# Antibody substitutions against a BamA POTRA domain

The target is a POTRA domain of BamA, the outer membrane protein assembly factor of Haemophilus influenzae. The site spans two helical stretches and the loops that follow them.

Target sequence: FVAKDIRVDGVQGDLEQQIRASLPVRAGQRVTDNDVANIVRSLFVSGRFDDVKAHQEGDVLVVSVVAK

Starting antibody Fv: VH: QVQLQQSGPRLVRPSQTLSLTCAISGDSISNKRVAWSWIRQSPSRGLEWLGRTIMMGGSSNEYAVSVKSRITVNPDTSRNQFTLQLNSVTPEDTALYYCARKNVRGDLNYFDYWGQGTLVTVSS VL: QSALTQPASVSGSPGQSITISCTGTSSDGINYDQITWYQQHPDKAPKVLLYYFNKRPSGVSSRFSGSKSGNTASLTISGLQAEDQADYHCSSITLLGAQVFGGGTKLTVL

A model of the two together, with the target as the first chain:
């Protein structure tokens, strides 16, 4: 789908900004299921989060994390 | 216990593809709690992470920016191994290549098992 | 080259304490809680000494200790012994799980 926006939930401030800046996709880009799966796995492998999920809400990609 | 056994050529000509294999014993390539990685070492650059694959609900790969356009890491579940392919090599790719396992769970996020190393020379 | 800077070499005498630094930048995206230290003897693969900046795996001597402050992590070796002569590497992970290694430090025991 084309993600009109990308939202990061579960963290605030500098960490939220760093996650947004690090994602391989940007608002307005086509996002595949493989892209979403890779984002989730990459964030999980970082070791900074107890849980990482991603889902679509309308035209928005939502990346949800639980900080350690 | 867990052992990583490397194989592959020691000499590769410029512009060719470097291919290395890492065979796993004592663990499964499908282990969801680890990442299977390639790391190289040279006097000029030290240790350099190249990429990894993880098997969380299917394979997923991540690569270092410096090699991302030329690298593929492939798991092989039938042979319990994973491979490195590095295309279009130059003499700057001459290094000692390691495969390694990294825990991705909690605070144990480090490389705990390494292959024996394969010194690959890229030369005419 | 490396996002993590280490001194190229350090030296010490048996029984002394030495410290090896590992410094990044504030914008590097590196998790300084996840700093890992590896010891590497000649012709051997690296071996983990410390993980999560100051935790020791089973079997690693308490002579090895770690600390961090800001964007600098430090490995301290107390009671220096001849077998501590080796290369030492710091490493961490970016937010997307890419690994970063420091340039390495050669420790000489005199």
């Amino acid at each position: 789908f084309v993600a009109k926006d990308i939202r990061v939930d579960g963290v605030q401030g500098d960490l939220e900004q760093q996650i947004r800046a690090s994602l391989p996709v940007r608002a307005g880009q086509r996002v595949t299921d493989n892209d979403v799966a890779n984002i989730v796995r990459s964030l999980f492998v970082s070791g900074r989060f107890d849980d990482v999920k991603a889902h679509q809400e309308g035209d928005v990609l939502v990346v949800s994390v639980v900080a350690k | 216990q867990v052992q990583l056994q490397q194989s592959g050529p020691r000499l590769v000509r410029p512009s060719q593809t470097l291919s290395l294999t890492c065979a796993i014993s004592g663990d499964s390539i499908s282990n969801k709690r680890v990442a299977w990685s390639w790391i190289r070492q040279s006097p000029s650059r030290g240790l350099e992470w190249l990429g990894r694959t993880i098997m969380m609900g299917g394979s997923s790969n991540e690569y270092a920016v410096s090699v991302k356009s030329r690298i593929t890491v492939n798991p092989d579940t039938s042979r319990n191994q994973f491979t490195l392919q590095l295309n279009s090599v130059t003499p700057e790719d001459t290094a000692l290549y390691y495969c390694a396992r990294k825990n991705v769970r909690g605070d144990l996020n480090y490389f705990d098992y390494w292959g024996q190393g394969t010194l690959v020379t890229v030369s005419s | 080259q490396s996002a993590l800077t280490q001194p190229a070499s350090v030296s010490g005498s048996p029984g002394q304490s030495i410290t090896i630094s590992c410094t990044g930048t504030s914008s590097d995206g590196i998790n300084y809680d996840q700093i890992t230290w590896y010891q590497q003897h000649p012709d051997k693969a690296p071996k983990v000494l410390l993980y999560y900046f100051n935790k020791r795996p089973s079997g690693v001597s308490s002579r090895f200790s770690g600390s961090k402050s800001g964007n600098t992590a430090s490995l301290t070796i107390s009671g220096l012994q001849a077998e501590d002569q080796a290369d030492y590497h710091c490493s961490s992970i970016t937010l997307l799980g890419a690994q970063v290694f420091g340039g390495g430090t050669k420790l000489t025991v005199l």

Every structure and outcome here is a prediction, and none rests on a binding measurement. Numbering is sequential along each chain, and antibody residues are marked heavy-chain or light-chain. The starting design, our first lead, has no reliable placement on the target.

## Heavy-chain S to W at position 60

Heavy-chain S60, in CDR-H2, has no assignable contacts. What does a large aromatic ring do here?

Result: The variant scores level with the start and is set aside. Its placement is just as uncertain.

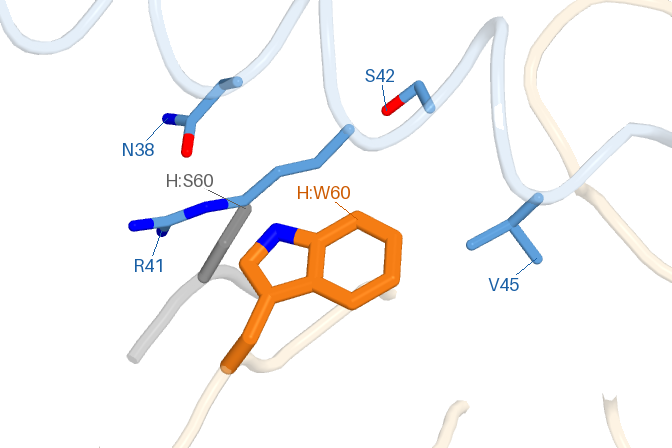
Heavy-chain S to W at position 60, with the old side chain gray, the new one orange, and target N38, R41, S42 and V45 blue. Only one of the repeated predictions is pictured each time, with dashes for its possible hydrogen bonds; the text goes by what most predictions agree on, which may be fewer bonds.

## Heavy-chain G to E at position 58

Heavy-chain G58, in the same loop, also lacks defined partners. Does a negative charge matter?

Result: Predicted binding is essentially unchanged. The antibody still finds no settled position, and the start remains the current lead.

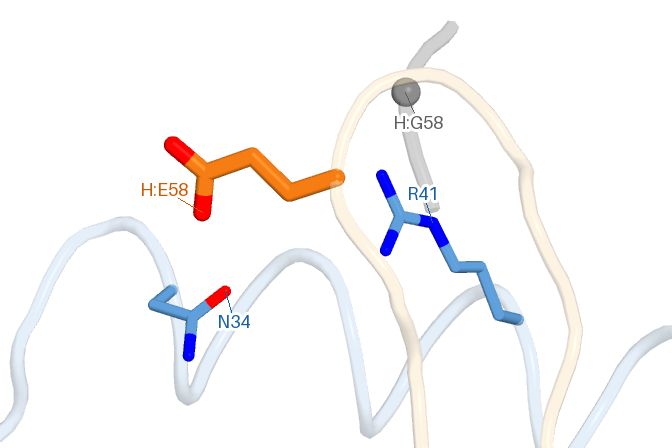
Heavy-chain G to E at position 58, with target N34 and R41.

## Heavy-chain N to R at position 109, light-chain L to I at position 95

These residues sit in CDR-H3 and CDR-L3 respectively, neither with reliable contacts. How do a positive charge and a rebranched hydrophobic side chain fare together?

Result: The pair is predicted to improve binding and becomes the current lead. The antibody now docks convincingly. Heavy-chain R109 rests against target G47, despite the like charge of target K68 nearby. Light-chain I95 meets target I19, R48 and F49, a largely greasy patch suited to it. This variant alone cannot divide the credit.

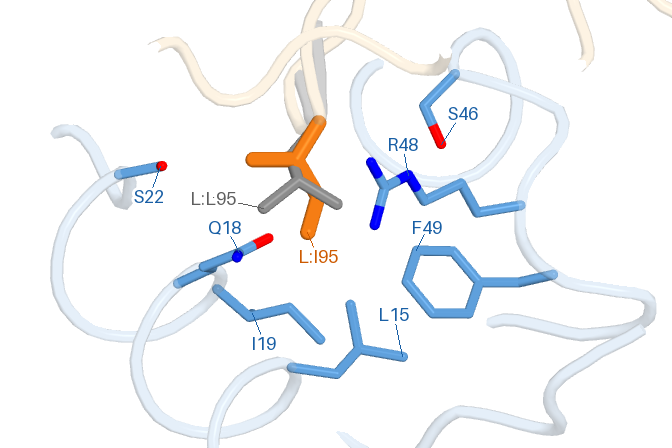
Light-chain L to I at position 95, with target residues including I19, R48 and F49.

## Heavy-chain R to N at position 109

Heavy-chain R109 touches target G47 and lies near K68. What happens when asparagine returns?

Result: The variant scores below the current lead, so arginine stays. Asparagine only grazes target V45, S46 and G47. Light-chain G29 gains a backbone hydrogen bond to target R48, but heavy-chain R52 and I54 leave target V45, and heavy-chain S59 loses its bond to target R41. Arginine's reach seems to outweigh any repulsion.

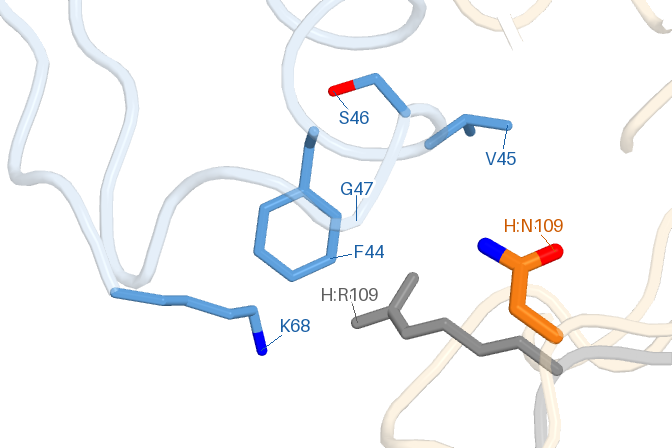
Heavy-chain R to N at position 109, with target F44, V45, S46, G47 and K68.

## Heavy-chain R to I at position 109, light-chain G to N at position 97

Heavy-chain R109 leans on target G47, while light-chain G97 in CDR-L3 skims target S42, V45 and S46. What if both change?

Result: The pair is predicted to impair binding severely and is dropped. Reliable docking disappears. Losing arginine's reach, crowding the glycine's space, or both could be responsible.

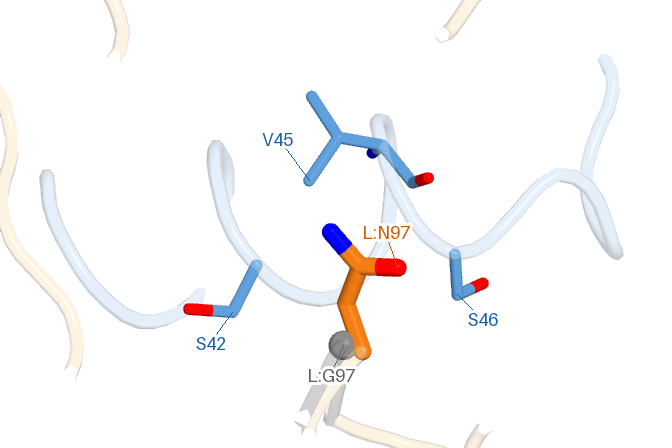
Light-chain G to N at position 97, with target S42, V45 and S46.

## Heavy-chain S to G at position 60

Heavy-chain S60 now hydrogen-bonds to target N38 and lies against R41. What does removing its side chain do?

Result: The variant scores slightly above the current lead and replaces it. Glycine hardly reaches either partner, and heavy-chain I54 loses contact with target V45. The contacts do not explain the gain, though extra room or backbone freedom might.

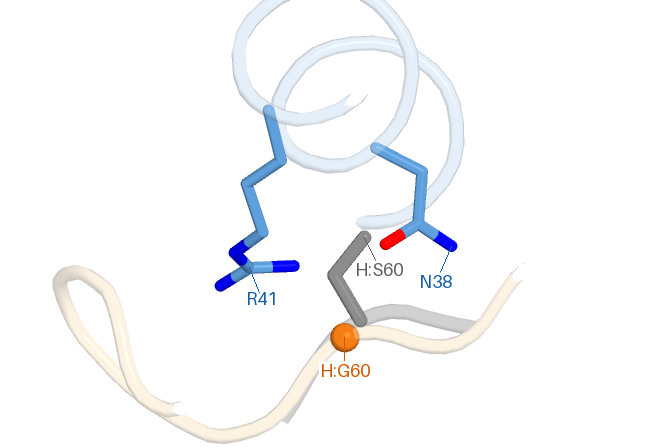
Heavy-chain S to G at position 60, with target N38 and R41.

## Heavy-chain S to W at position 59

Heavy-chain S59 in CDR-H2 makes a backbone hydrogen bond to target R41. How does tryptophan compare?

Result: It is predicted to improve binding and is carried forward. Yet it only brushes target R41, and heavy-chain R52 slips off target V45. With no new contact to credit, an effect on loop shape is one possibility.

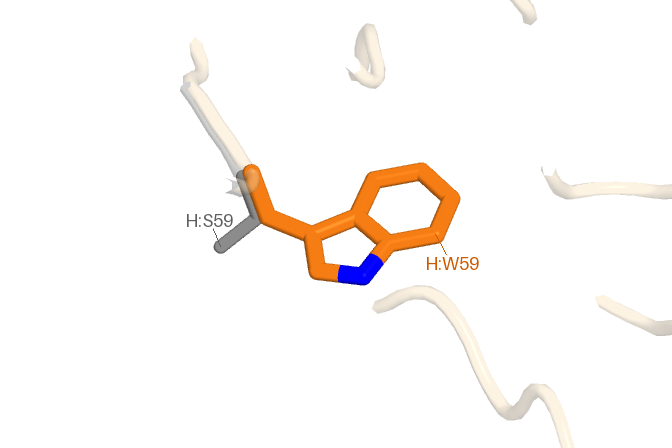
Heavy-chain S to W at position 59, with no target residue close enough to draw.

## Heavy-chain R to W at position 52, light-chain I to L at position 95

Heavy-chain R52 in CDR-H2 lightly touches target R41, S42 and V45. Light-chain I95 sits against target I19, R48 and F49. What comes of substituting both?

Result: The variant scores below the current lead, and neither substitution is kept. Tryptophan settles on target V45, and leucine adds target L15 and Q18. Heavy-chain D107 forms a salt bridge with target K68, and hydrogen bonds appear to the target backbone at F44 and G47. However, light-chain L96 loses target L23. Added contacts evidently do not guarantee better predicted binding, and either substitution could be at fault.

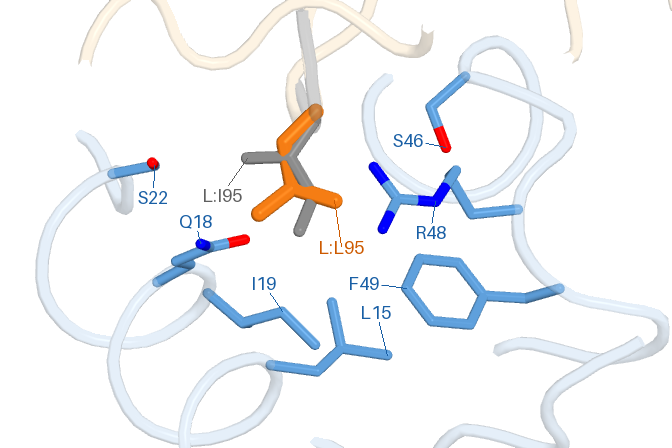
Light-chain I to L at position 95, with target residues including L15, Q18, I19, R48 and F49.

## Heavy-chain V to I at position 104

Heavy-chain V104 in CDR-H3 presses against target V45. Does one more carbon make a difference?

Result: The two designs score about the same, and valine stays. Isoleucine keeps the V45 contact. Elsewhere, gains at target R41, V45 and R48 may be offset by heavy-chain G58 losing its bond to target R41 and light-chain L96 leaving target L23.

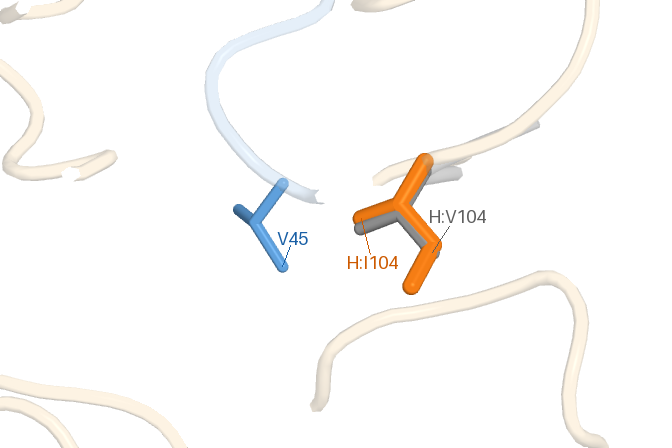
Heavy-chain V to I at position 104, with target V45.

## Heavy-chain G to Q at position 60

Heavy-chain G60 makes only glancing contact with target N38 and R41. What about a long polar side chain?

Result: The variant scores far below the current lead and is discarded. Glutamine contacts both residues and hydrogen-bonds to target S42. Despite further gains elsewhere, heavy-chain G58 loses its bond to target R41, and heavy-chain V104 leaves target V45. Bulk here probably displaces its neighbors. Tryptophan's earlier neutrality fits, since that design had no settled interface to disturb.

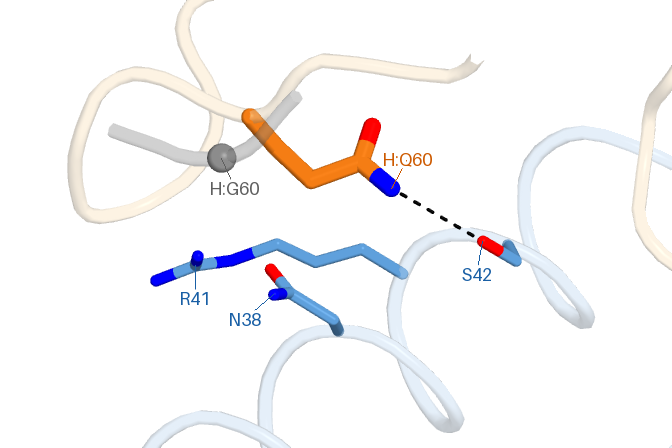
Heavy-chain G to Q at position 60, with target N38, R41 and S42.

## Heavy-chain R to L at position 105

Heavy-chain R105 in CDR-H3 lies against target F44. How does a purely hydrophobic partner suit that ring?

Result: Leucine is predicted to impair binding, so arginine remains. Leucine still touches F44, leaving the drop unexplained by contacts alone. Arginine may offer a cation–π attraction that leucine cannot.

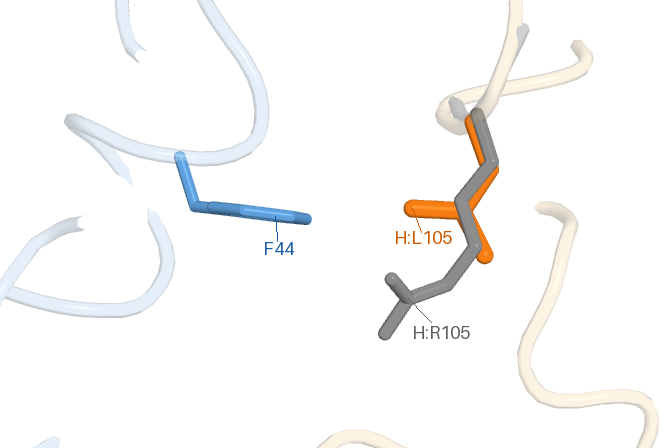
Heavy-chain R to L at position 105, with target F44.

## Light-chain L to M at position 96

Light-chain L96 in CDR-L3 nestles among target S22, L23, S42 and L43. What does an unbranched side chain do there?

Result: The variant scores above the current lead and takes its place. Methionine touches the same residues, so its flexibility may simply allow a closer fit between the two helical stretches.

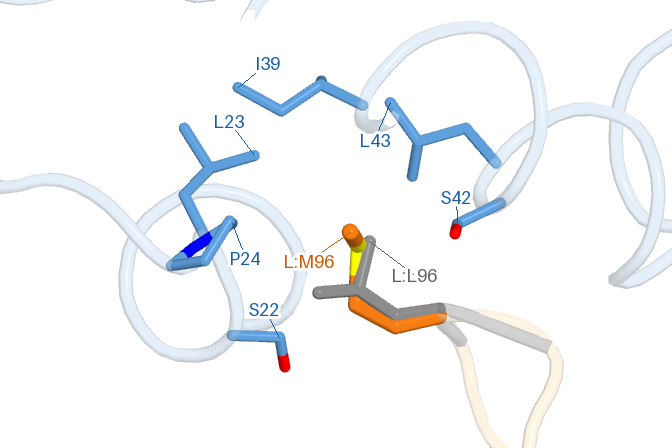
Light-chain L to M at position 96, with target S22, L23, P24, I39, S42 and L43.

## Heavy-chain N to L at position 61

Heavy-chain N61 in CDR-H2 just reaches target N38. Does its polarity matter?

Result: Predicted binding holds steady, and asparagine is retained. Leucine makes no lasting target contact, suggesting a peripheral position. New contacts from heavy-chain R52 to target V45 and light-chain Q34 to target G47 bring no clear benefit.

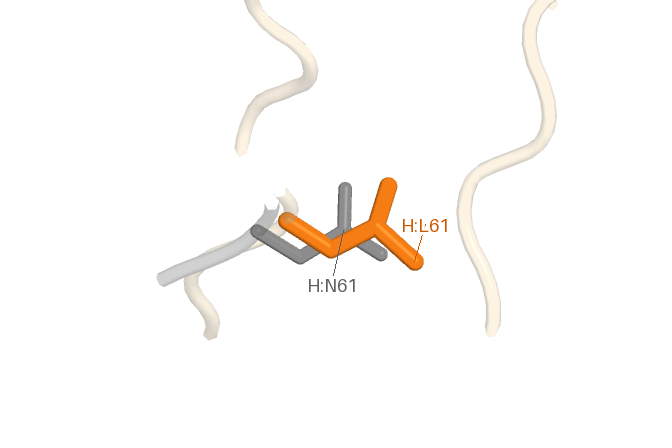
Heavy-chain N to L at position 61, with no target residue close enough to draw.

## Light-chain I to L at position 95

Light-chain I95 still contacts target I19, R48 and F49. What does leucine do on its own?

Result: The variant scores on a par with the current lead, and isoleucine stays. Leucine again adds target L15 and Q18, while heavy-chain R109 loses target G47. Either isomer appears to suit this patch. That points to heavy-chain W52 as the likelier liability in the earlier pair, although light-chain position 96 has changed since.

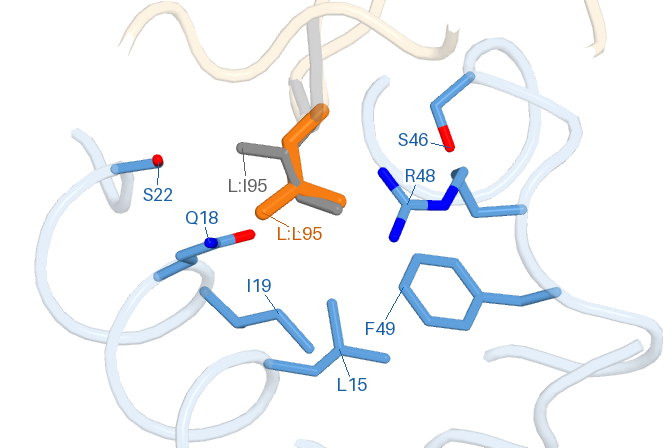
Light-chain I to L at position 95, with target residues including L15, Q18, I19, R48 and F49.

## The best design

The best design scores far above the start and has a confidently predicted interface. Its heavy chain carries S to W at position 59, S to G at position 60 and N to R at position 109. Its light chain carries L to I at position 95 and L to M at position 96.

Final sequence: VH: QVQLQQSGPRLVRPSQTLSLTCAISGDSISNKRVAWSWIRQSPSRGLEWLGRTIMMGGWGNEYAVSVKSRITVNPDTSRNQFTLQLNSVTPEDTALYYCARKNVRGDLRYFDYWGQGTLVTVSS VL: QSALTQPASVSGSPGQSITISCTGTSSDGINYDQITWYQQHPDKAPKVLLYYFNKRPSGVSSRFSGSKSGNTASLTISGLQAEDQADYHCSSITIMGAQVFGGGTKLTVL

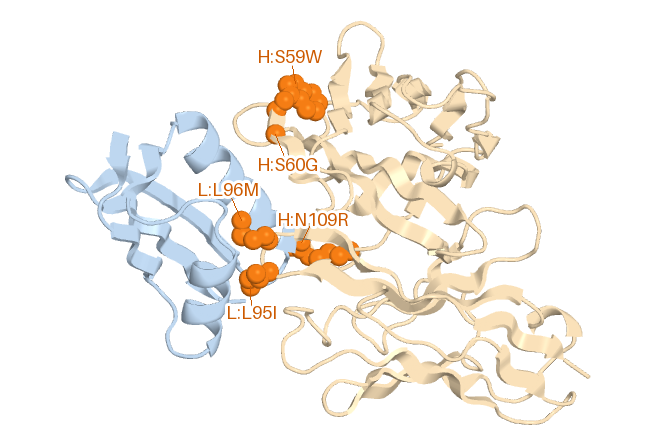
The final complex, with the target pale blue, the antibody pale orange and side chains that differ from the start as orange spheres.

## What this target wants

The predictions favor a hydrophobic CDR-L3: flexible light-chain M96 among target S22, L23, S42 and L43, and isoleucine or leucine at light-chain position 95 against target I19, R48 and F49. Light-chain I93, never varied, covers target V45 and S46.

In CDR-H3, they favor long, charged heavy-chain R105 and R109 against target F44 and G47 respectively, with valine or isoleucine at heavy-chain position 104 on target V45. CDR-H2 holds target R41 through backbone hydrogen bonds from heavy-chain M56, G57 and G58. Beside them, heavy-chain W59 is favored for unclear reasons, and heavy-chain G60 narrowly beats serine.

The predictions argue against shortening either CDR-H3 arginine, against glutamine at heavy-chain position 60 and, less certainly, against tryptophan at heavy-chain position 52. At this site, preserving the fit of neighboring loops seems to matter more than adding contacts.